Mutating a nanobody against a Mogibacterium phage head closure protein

The target is a phage head closure protein from Mogibacterium, possibly a single domain of it. Its site consists mostly of beta strands, with a few loop residues, and mixes charged and hydrophobic side chains. The binder is a 126-residue nanobody that reaches this surface with CDR1 and CDR3. All structures and binding effects here are predicted by computer, and none is measured in a laboratory.

Target sequence: MYNEIIKLCKTTLAVDEYGNELETKPTKREVFAQIRSIRMSEFYAAATADMSPSCVAVLADYRDYEDEEVVFWNDEKYRVLRTYRKGKQLELTLSKKLKDVKK

Starting nanobody: QVQLQESGGGLVQAGGSLRLSCAASERKVRFDAMGWFRQGPGKEREFAAAISWDGGTTYYADSVKGRFTISRDNDKNTVYLQMNSLKPDDTAVYYCAADLFFDKSYYYDPDEYDYWGQGTQVTVSS

Folding the sequences together gives this model.
């Protein structure tokens, strides 16, 4: 059931009609996804590197993913820790910030 | 990569005012948010103010609220910090920061911001 909307975020380069670089800007592309809880095995496989996996976003079509490293879901920012292609589907393991920087 | 360039720092008497500005130095990069951090002598870098591009929402540290006003140029990647009623404790290097994919829950966290300027010194004499 792919009824959640996520925003896949990357920077894009705008160019003029001659190919000259004009600006680099954030773009956020909405796609449908299924959000599921992370499995214990997925958590422990990822957590060994100071990462704190939060959930998995499942895309029905792997071609909808363009190697974005940042995802928004419910107005919260996640980083893509890993991807896993399962047939035509693509699973994105999403993590929030790993930890506060305390001094 | 794009560098942010601060200007407007200097020496001012307590009770005085300064206006800082910050813009991208070489190439236009449109940011989701821009802000100001400061680092006083022997202290850690701390949040002062931020403004989001989305809706113009502003954020302030409690220590500057009511005295500092952050604003932006609508058509440019330029942010301003109007600093009024300055105190000696406001003495610091002020750093401009910018973020491409702003998470408002971490507006105060230096690690949220991807781009930084070199800093401009603000000195408030008693």
């Amino acid at each position: 059931m792919y009824n959640e909307i996520i925003k896949l975020c990357k920077t894009t380069l705008a160019v003029d009609e001659y190919g000259n670089e004009l600006e680099t800007k954030p773009t956020k592309r909405e796609v449908f996804a299924q959000i599921r809880s992370i499995r214990m095995s997925e958590f422990y496989a990822a957590a060994t590197a100071d990462m704190s996996p939060s959930c998995v976003a499942v895309l029905a079509d792997y071609r909808d993913y363009e190697d974005e490293e940042v995802v928004f879901w419910n107005d919260e920012k996640y980083r893509v820790l890993r991807t896993y292609r399962k047939g035509k589907q693509l699973e994105l393991t999403l993590s929030k910030k790993l930890k506060d920087v305390k001094k | 990569q794009v560098q942010l360039q601060e200007s407007g720092g200097g020496l001012v008497q307590a009770g005085g005012s300064l206006r800082l500005s910050c813009a991208a130095s070489e190439r236009k990069v449109r940011f989701d948010a821009m802000g100001w951090f400061r680092q006083g002598p022997g202290k850690e870098r701390e949040f002062a103010a931020a403004i989001s591009w989305d809706g113009g929402t502003t954020y302030y540290a409690d220590s500057v609220k009511g005295r500092f006003t952050i604003s932006r140029d609508n058509d440019k990647n330029t942010v301003y910090l109007q600093m009024n009623s300055l105190k000696p404790d406001d003495t610091a290097v002020y750093y401009c920061a910018a973020d491409l994919f702003f998470d408002k829950s971490y507006y105060y966290d230096p690690d949220e911001y991807d781009y930084w300027g070199q800093g401009t010194q603000v000195t408030v004499s008693s």

Numbering runs sequentially along each chain rather than following an antibody scheme. Mutations are always in the nanobody. Each design is built on and compared with the reference, meaning the best design so far, beginning with the starting nanobody.

1. The first design has isoleucine in place of Val29, a CDR1 residue that rests against the target's Thr24. It scores above the start and becomes the reference. Ile29 only grazes Thr24, and the nanobody's Phe101 loses contact with target Thr11, so the contacts do not explain the gain.

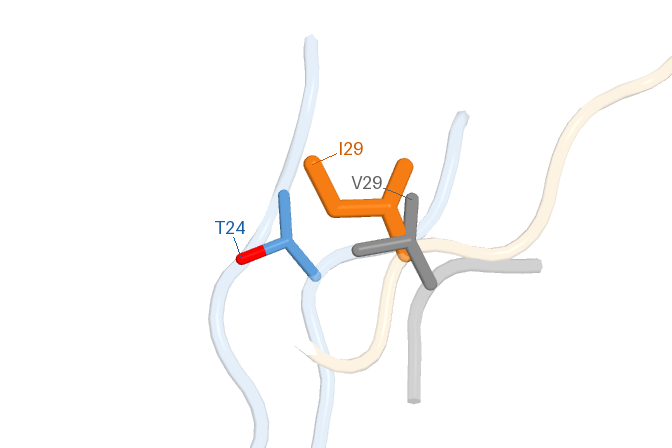
Isoleucine in place of Val29 beside target Thr24, with the old side chain gray, the new one orange and target residues blue. Only one of the repeated predictions is pictured each time, with dashes for its possible hydrogen bonds; the text goes by what most predictions agree on, which may be fewer bonds.

2. In CDR3, leucine goes in place of Glu112, which forms a salt bridge with the target's Lys77. Predicted binding is reduced. Leucine lies against Lys77 but cannot pair with its charge, and the nanobody's Phe101 and Asp103 lose their hydrogen bonds to that lysine. New contacts elsewhere, including a salt bridge from Asp103 to target Lys7, apparently do not compensate.

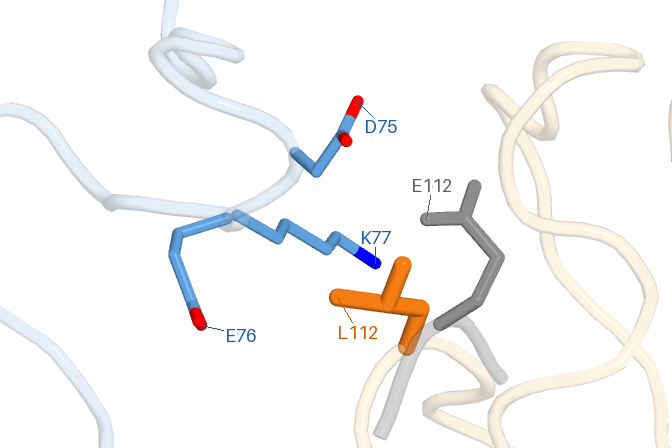
Leucine in place of Glu112 near target Asp75, Glu76 and Lys77, with the old binder laid onto the new pose.

3. This design has leucine in place of Arg30, a CDR1 residue that lies against target Lys25 and makes a backbone-to-backbone hydrogen bond with target Thr24. It scores below the reference. Leu30 keeps neither contact and merely brushes target Pro26, while the nanobody's Asp114 loses a salt bridge to target Arg79. Losing the backbone bond may loosen CDR1's hold on the strand.

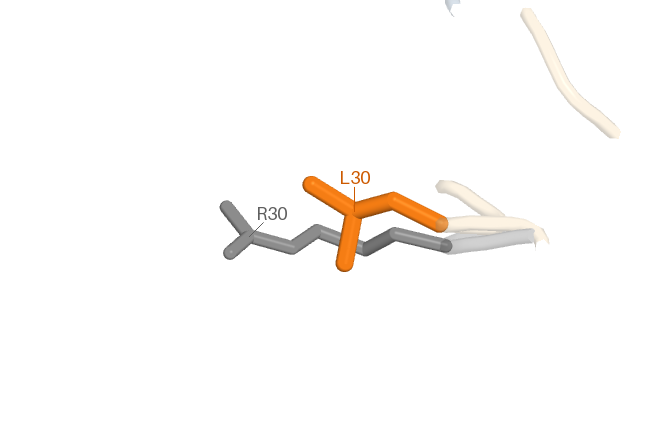
Leucine in place of Arg30, with the old binder laid onto the new pose and no target residue near enough to draw.

4. Three CDR3 mutations come together: methionine in place of Leu100, arginine in place of Tyr106 and glutamate in place of Asp111. Leu100 sits against the target's Thr11, while Tyr106 and Asp111 only skim its Lys96 and Lys99, respectively. Predicted binding is improved, and all three enter the reference. Met100 reaches target Pro26 as well as Thr11. Arg106 hydrogen-bonds to the target backbone at Lys96 and leans on Leu98, while Glu111 stays peripheral. Longer, flexible side chains may span these gaps better, though no single mutation can be credited.

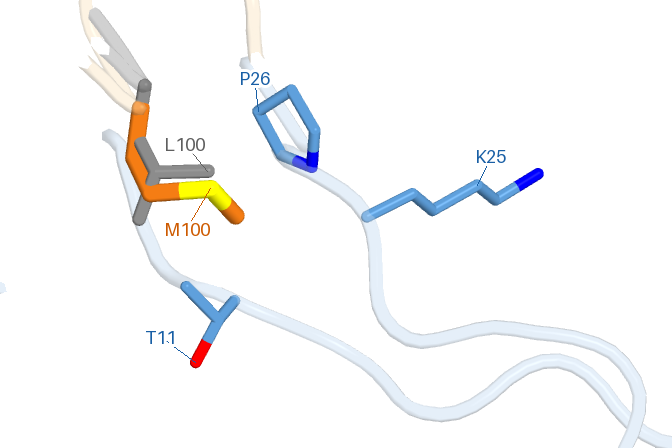
Methionine in place of Leu100, with target Thr11, Lys25 and Pro26.

5. Next is asparagine in place of Asp103, a CDR3 residue that contacts the target's Phe72, Glu76 and Lys77 and hydrogen-bonds to the Lys77 backbone. Predicted binding is essentially unchanged, so the reference stays. Asn103 remains against Phe72 and bonds to the backbone of target Asp75 instead. The nanobody's Arg106 trades target Leu98 for a salt bridge with Glu76. A small polar side chain seems sufficient at 103, charged or not.

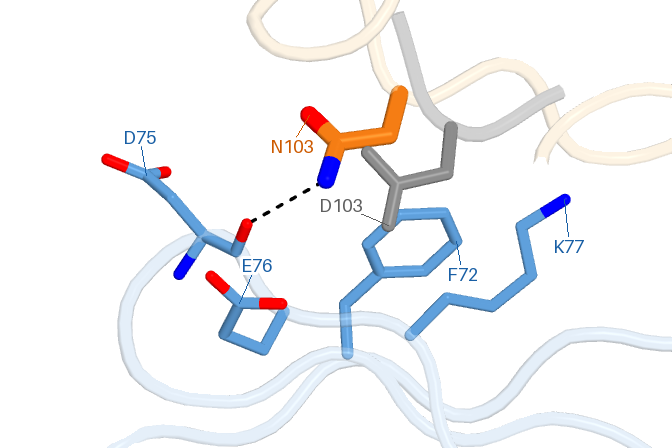
Asparagine in place of Asp103 among target Phe72, Asp75, Glu76 and Lys77.

6. This design combines asparagine in place of Arg30, tyrosine in place of Arg106 and glutamine in place of Tyr113. Arg30 now has a salt bridge to target Glu23 alongside its Thr24 and Lys25 contacts, Arg106 engages target Lys96 and Leu98, and Tyr113 grazes target Lys99. The result scores far below the reference. Asn30 keeps the backbone bond and Lys25 contact but offers Glu23 only a hydrogen bond. Neither Tyr106 nor Gln113 has a lasting contact. Losing both arginines' interactions is a plausible cause, but the effects cannot be separated.

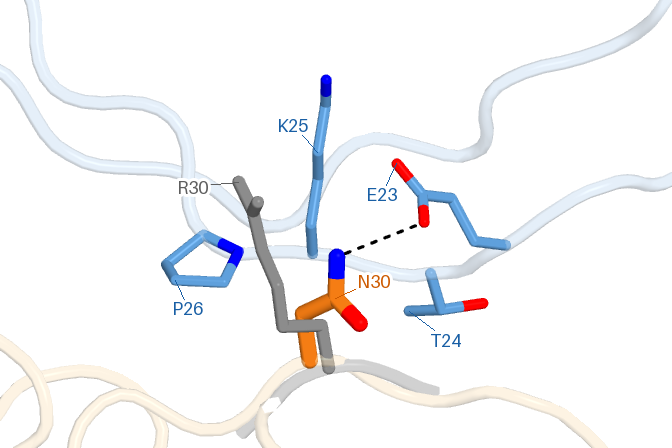
Asparagine in place of Arg30 beside target Glu23, Thr24, Lys25 and Pro26.

7. Arginine goes in place of Glu111, which lightly touches the target's Leu98 and Lys99. The design scores about level with the reference and is not kept. Arg111 settles against target Leu98 and Val101, while the nanobody's Asp103 loses contact with target Phe72. Since reversing the charge makes little difference, this position probably contributes little electrostatically.

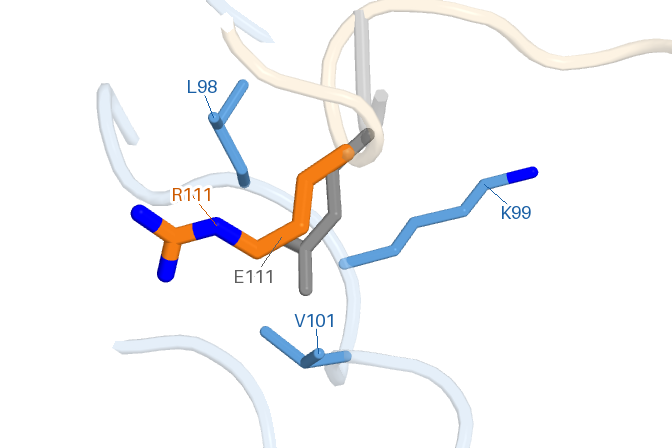
Arginine in place of Glu111 near target Leu98, Lys99 and Val101.

8. CDR3 receives alanine in place of Asp99, isoleucine in place of Phe102 and glycine in place of Asp103. Asp99 forms a salt bridge with target Lys77, Phe102 grazes target Phe72, and Asp103 contacts target Phe72, Glu76 and Lys77. Predicted binding is reduced. The pose shifts, leaving Ala99 without a steady partner and Gly103 with only faint contacts. Ile102 gains a backbone hydrogen bond to target Lys28, and the nanobody's Lys104 and Ser105 bond to target Asp75. These gains probably fail to replace what the aspartates provided at Lys77.

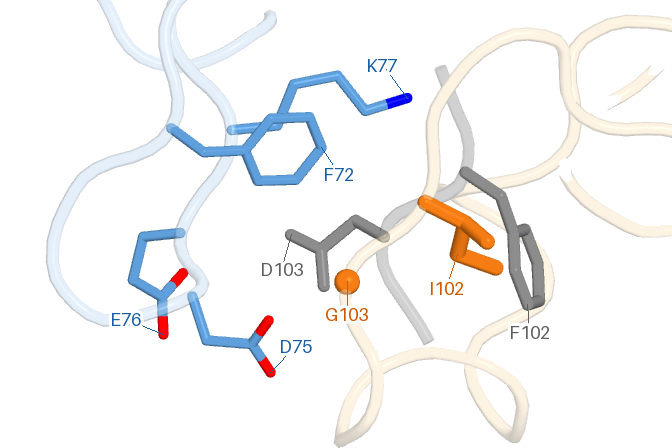
Glycine in place of Asp103 and isoleucine in place of Phe102, with target Phe72, Asp75, Glu76 and Lys77.

9. CDR1 receives serine in place of Lys28, leucine in place of Ile29 and lysine in place of Asp32. The nanobody's Lys28 contacts target Glu23 and shares a backbone hydrogen bond with target Thr24, which Ile29 brushes. Asp32 forms a salt bridge with the target's own Lys28. This design scores far below the reference. No reliable binding arrangement emerges, so there are no new contacts to read. Repulsion between Lys32 and the target lysine is a reasonable suspect, though the other mutations may contribute.

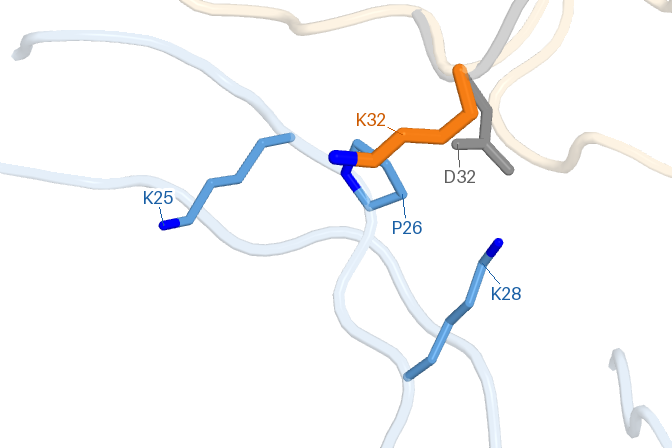
Lysine in place of Asp32 near target Lys25, Pro26 and Lys28, with the variant laid onto the earlier design's pose.

10. Here the only mutation is glutamate in place of Asp32, the salt-bridge partner of target Lys28. The design scores above the reference and replaces it. Glu32 keeps the salt bridge and also lies against target Pro26, as the nanobody's Arg30 now does too. The extra methylene likely adds contact with the proline ring while keeping the charge within reach of the lysine.

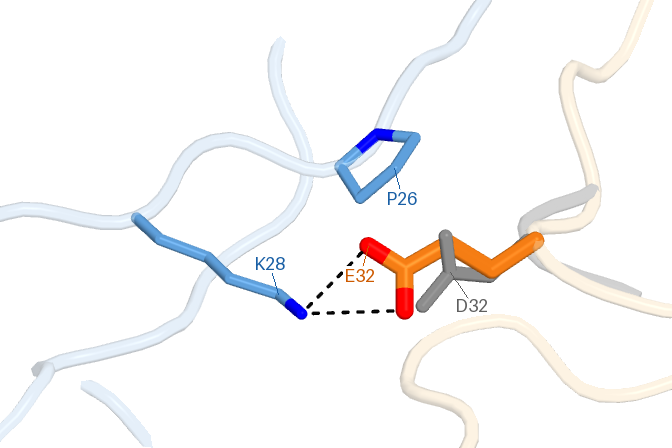
Glutamate in place of Asp32, with target Pro26 and Lys28.

11. This design has tryptophan in place of Glu112, which holds target Lys77 through both a salt bridge and a backbone hydrogen bond. Predicted binding is sharply reduced. Trp112 keeps the backbone bond and presses against target Phe72 and Lys77, but the pose moves and the nanobody's Glu32 loses its contacts with target Pro26 and Lys28. As with leucine, hydrophobic contact seems a poor substitute for the charge pair, and the bulky ring may add to the disruption.

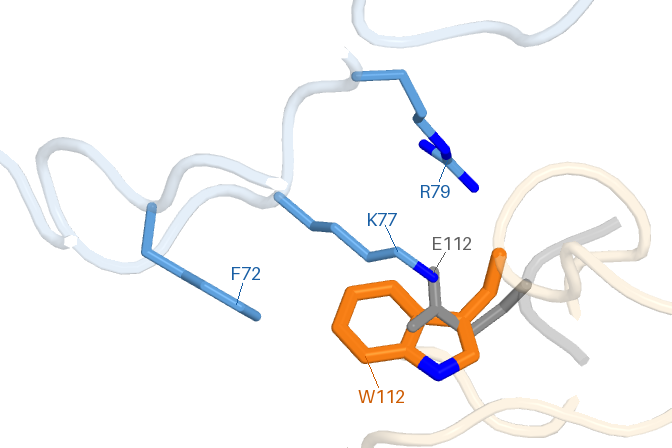
Tryptophan in place of Glu112 beside target Phe72, Lys77 and Arg79.

12. Valine returns in place of Ile29, which just brushes target Thr24. Predicted binding is about the same, and the reference keeps isoleucine. Val29 makes the same marginal contact. The advantage seen in design 1 may therefore depend on the surrounding sequence, or may not be robust.

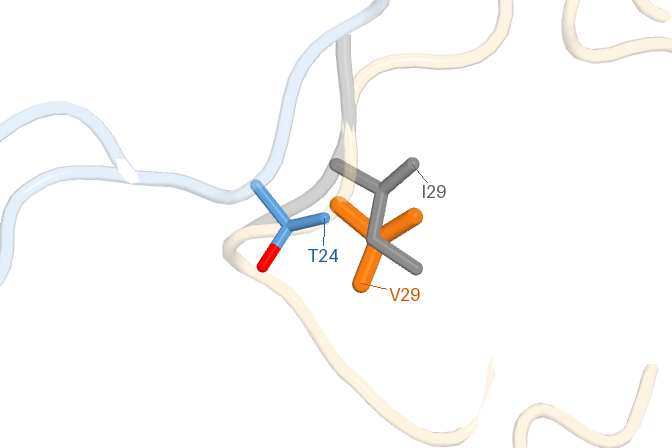
Valine in place of Ile29 next to target Thr24.

13. The mutations are histidine in place of Lys28, valine in place of Met100 and asparagine in place of Asp103. On the target, Lys28 of the nanobody contacts Glu23 and Thr24, Met100 covers Thr11 and Pro26, and Asp103 meets Phe72, Glu76 and Lys77. The design scores well below the reference. His28 keeps the Thr24 backbone bond but loses Glu23, Val100 scarcely reaches its partners, and the nanobody's Arg106 loses its bond to target Lys96. Asn103 behaves as in design 5, where it was tolerated, so suspicion falls on the shorter side chains at 28 and 100.

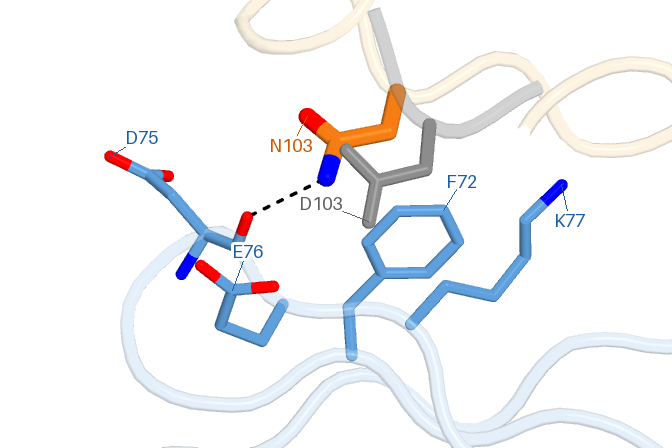
Asparagine in place of Asp103, shown with target Phe72, Asp75, Glu76 and Lys77.

14. This design carries glutamine in place of Glu32, aspartate in place of Phe101 and arginine in place of Asp103. Glu32 contacts target Pro26 and Lys28, and Asp103 contacts target Phe72, Glu76 and Lys77. Phe101 nestles among the target's Cys9, Lys10, Thr11, Pro26, Val70 and Phe72, with a backbone hydrogen bond to Lys77. Predicted binding is greatly reduced, and the model finds no dependable pose. Putting a charge into Phe101's largely nonpolar pocket is probably costly, but the design also removes the charge at 32 and reverses the one at 103.

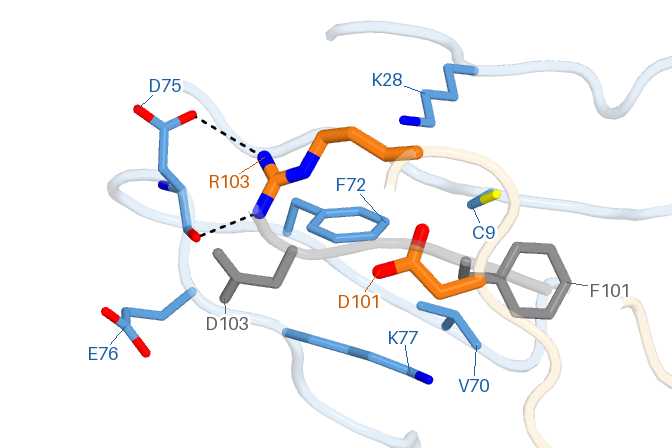
Aspartate in place of Phe101 and arginine in place of Asp103, with target Cys9, Lys28, Val70, Phe72, Asp75, Glu76 and Lys77.

15. Tyrosine goes in place of Arg30, which has a salt bridge to target Glu23, a backbone bond to Thr24 and contacts with Lys25 and Pro26. The design scores below the reference. Tyr30 lies along Glu23, Lys25 and Pro26 but makes neither the salt bridge nor the backbone bond. Covering this stretch of strand is apparently worth less than polar pairing with it.

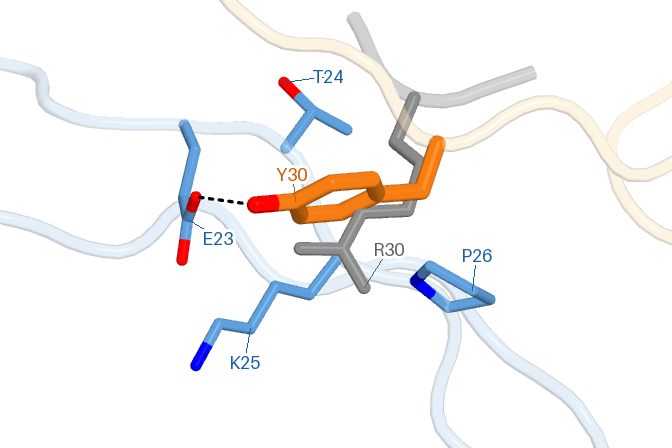
Tyrosine in place of Arg30 along target Glu23, Thr24, Lys25 and Pro26.

16. Now tryptophan is in place of Asp103, which sits against target Phe72, Glu76 and Lys77 and bonds to the Lys77 backbone. Predicted binding is much reduced. Trp103 contacts Phe72 and Lys77 without that hydrogen bond. The nanobody also loses Phe101's bond to Lys77, Met100's contact with target Pro26 and Glu32's salt bridge to target Lys28. Given that asparagine is tolerated, the ring's bulk is a likelier cause than the missing charge.

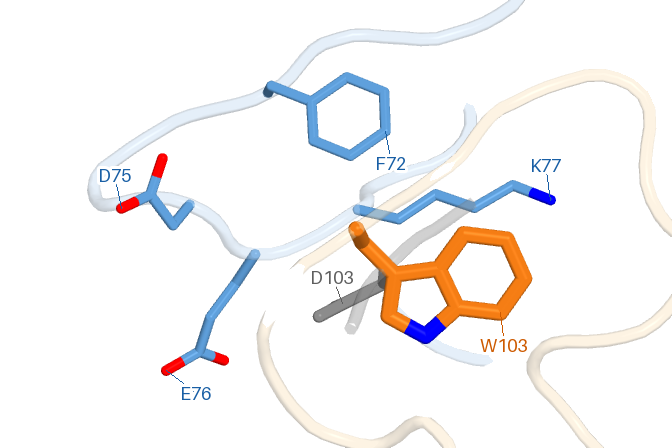
Tryptophan in place of Asp103 among target Phe72, Asp75, Glu76 and Lys77.

17. This design has valine in place of Phe101, whose ring lies among target Cys9, Lys10, Thr11, Pro26, Val70 and Phe72. It scores far below the reference. Val101 keeps Cys9, Phe72 and the backbone bond to target Lys77, but no longer lies against the rest of the pocket. Hydrophobicity alone seems insufficient without the size to fill the space.

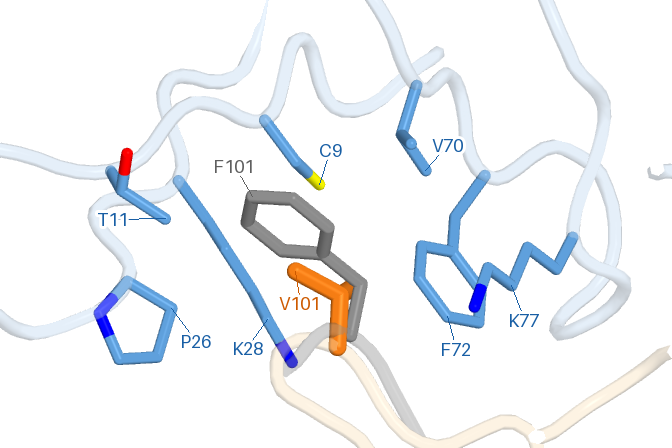
Valine in place of Phe101, with target Cys9, Thr11, Pro26, Lys28, Val70, Phe72 and Lys77.

18. Asparagine goes in place of Asp114, a CDR3 residue with no persistent target contact in this reference. Predicted binding is reduced. Asn114 has no steady partner either, but the nanobody's Phe101 loses target Thr11 and Asp103 loses target Phe72. Direct contacts do not account for the result, which may reflect loop shape or longer-range attraction to target Arg79.

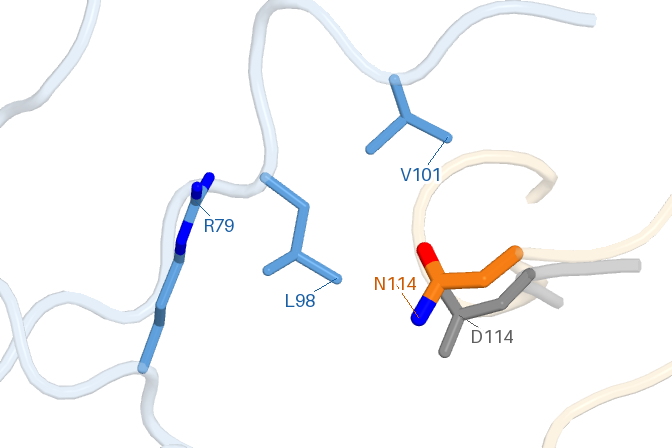
Asparagine in place of Asp114 near target Arg79, Leu98 and Val101.

The best overall is design 10, which scores far above the start, with moderate confidence in its predicted interface. It carries isoleucine in place of Val29, glutamate in place of Asp32, methionine in place of Leu100, arginine in place of Tyr106 and glutamate in place of Asp111.

Final sequence: QVQLQESGGGLVQAGGSLRLSCAASERKIRFEAMGWFRQGPGKEREFAAAISWDGGTTYYADSVKGRFTISRDNDKNTVYLQMNSLKPDDTAVYYCAADMFFDKSRYYDPEEYDYWGQGTQVTVSS

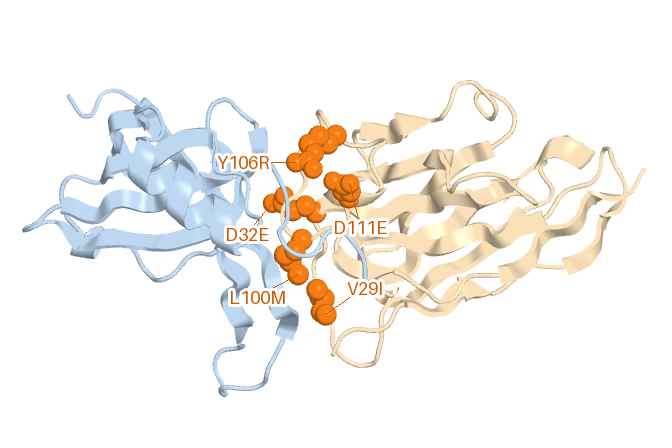
The whole final complex, with the target pale blue, the nanobody pale orange and side chains that differ from the start as orange spheres.

For this target, the predictions favor a large aromatic side chain at nanobody position 101, filling the pocket around target Cys9, Pro26, Val70 and Phe72. They also favor acids facing the target's lysines: Glu112 and probably Asp99 at Lys77, and Glu32 at Lys28, where glutamate does better than aspartate. Position 103 suits a small polar residue that can hydrogen-bond to the target backbone. In CDR1, Arg30 pairs with target Glu23 and, like the nanobody's Lys28, bonds to the Thr24 backbone. Met100 and Arg106 appear useful, though they are only tested alongside other mutations, and positions 29 and 111 look more permissive.

The predictions weigh against trading salt bridges for hydrophobic contact, putting tryptophan at 103 or 112, shrinking Phe101, and neutralizing Asp114, even though that residue has no steady contact with the target.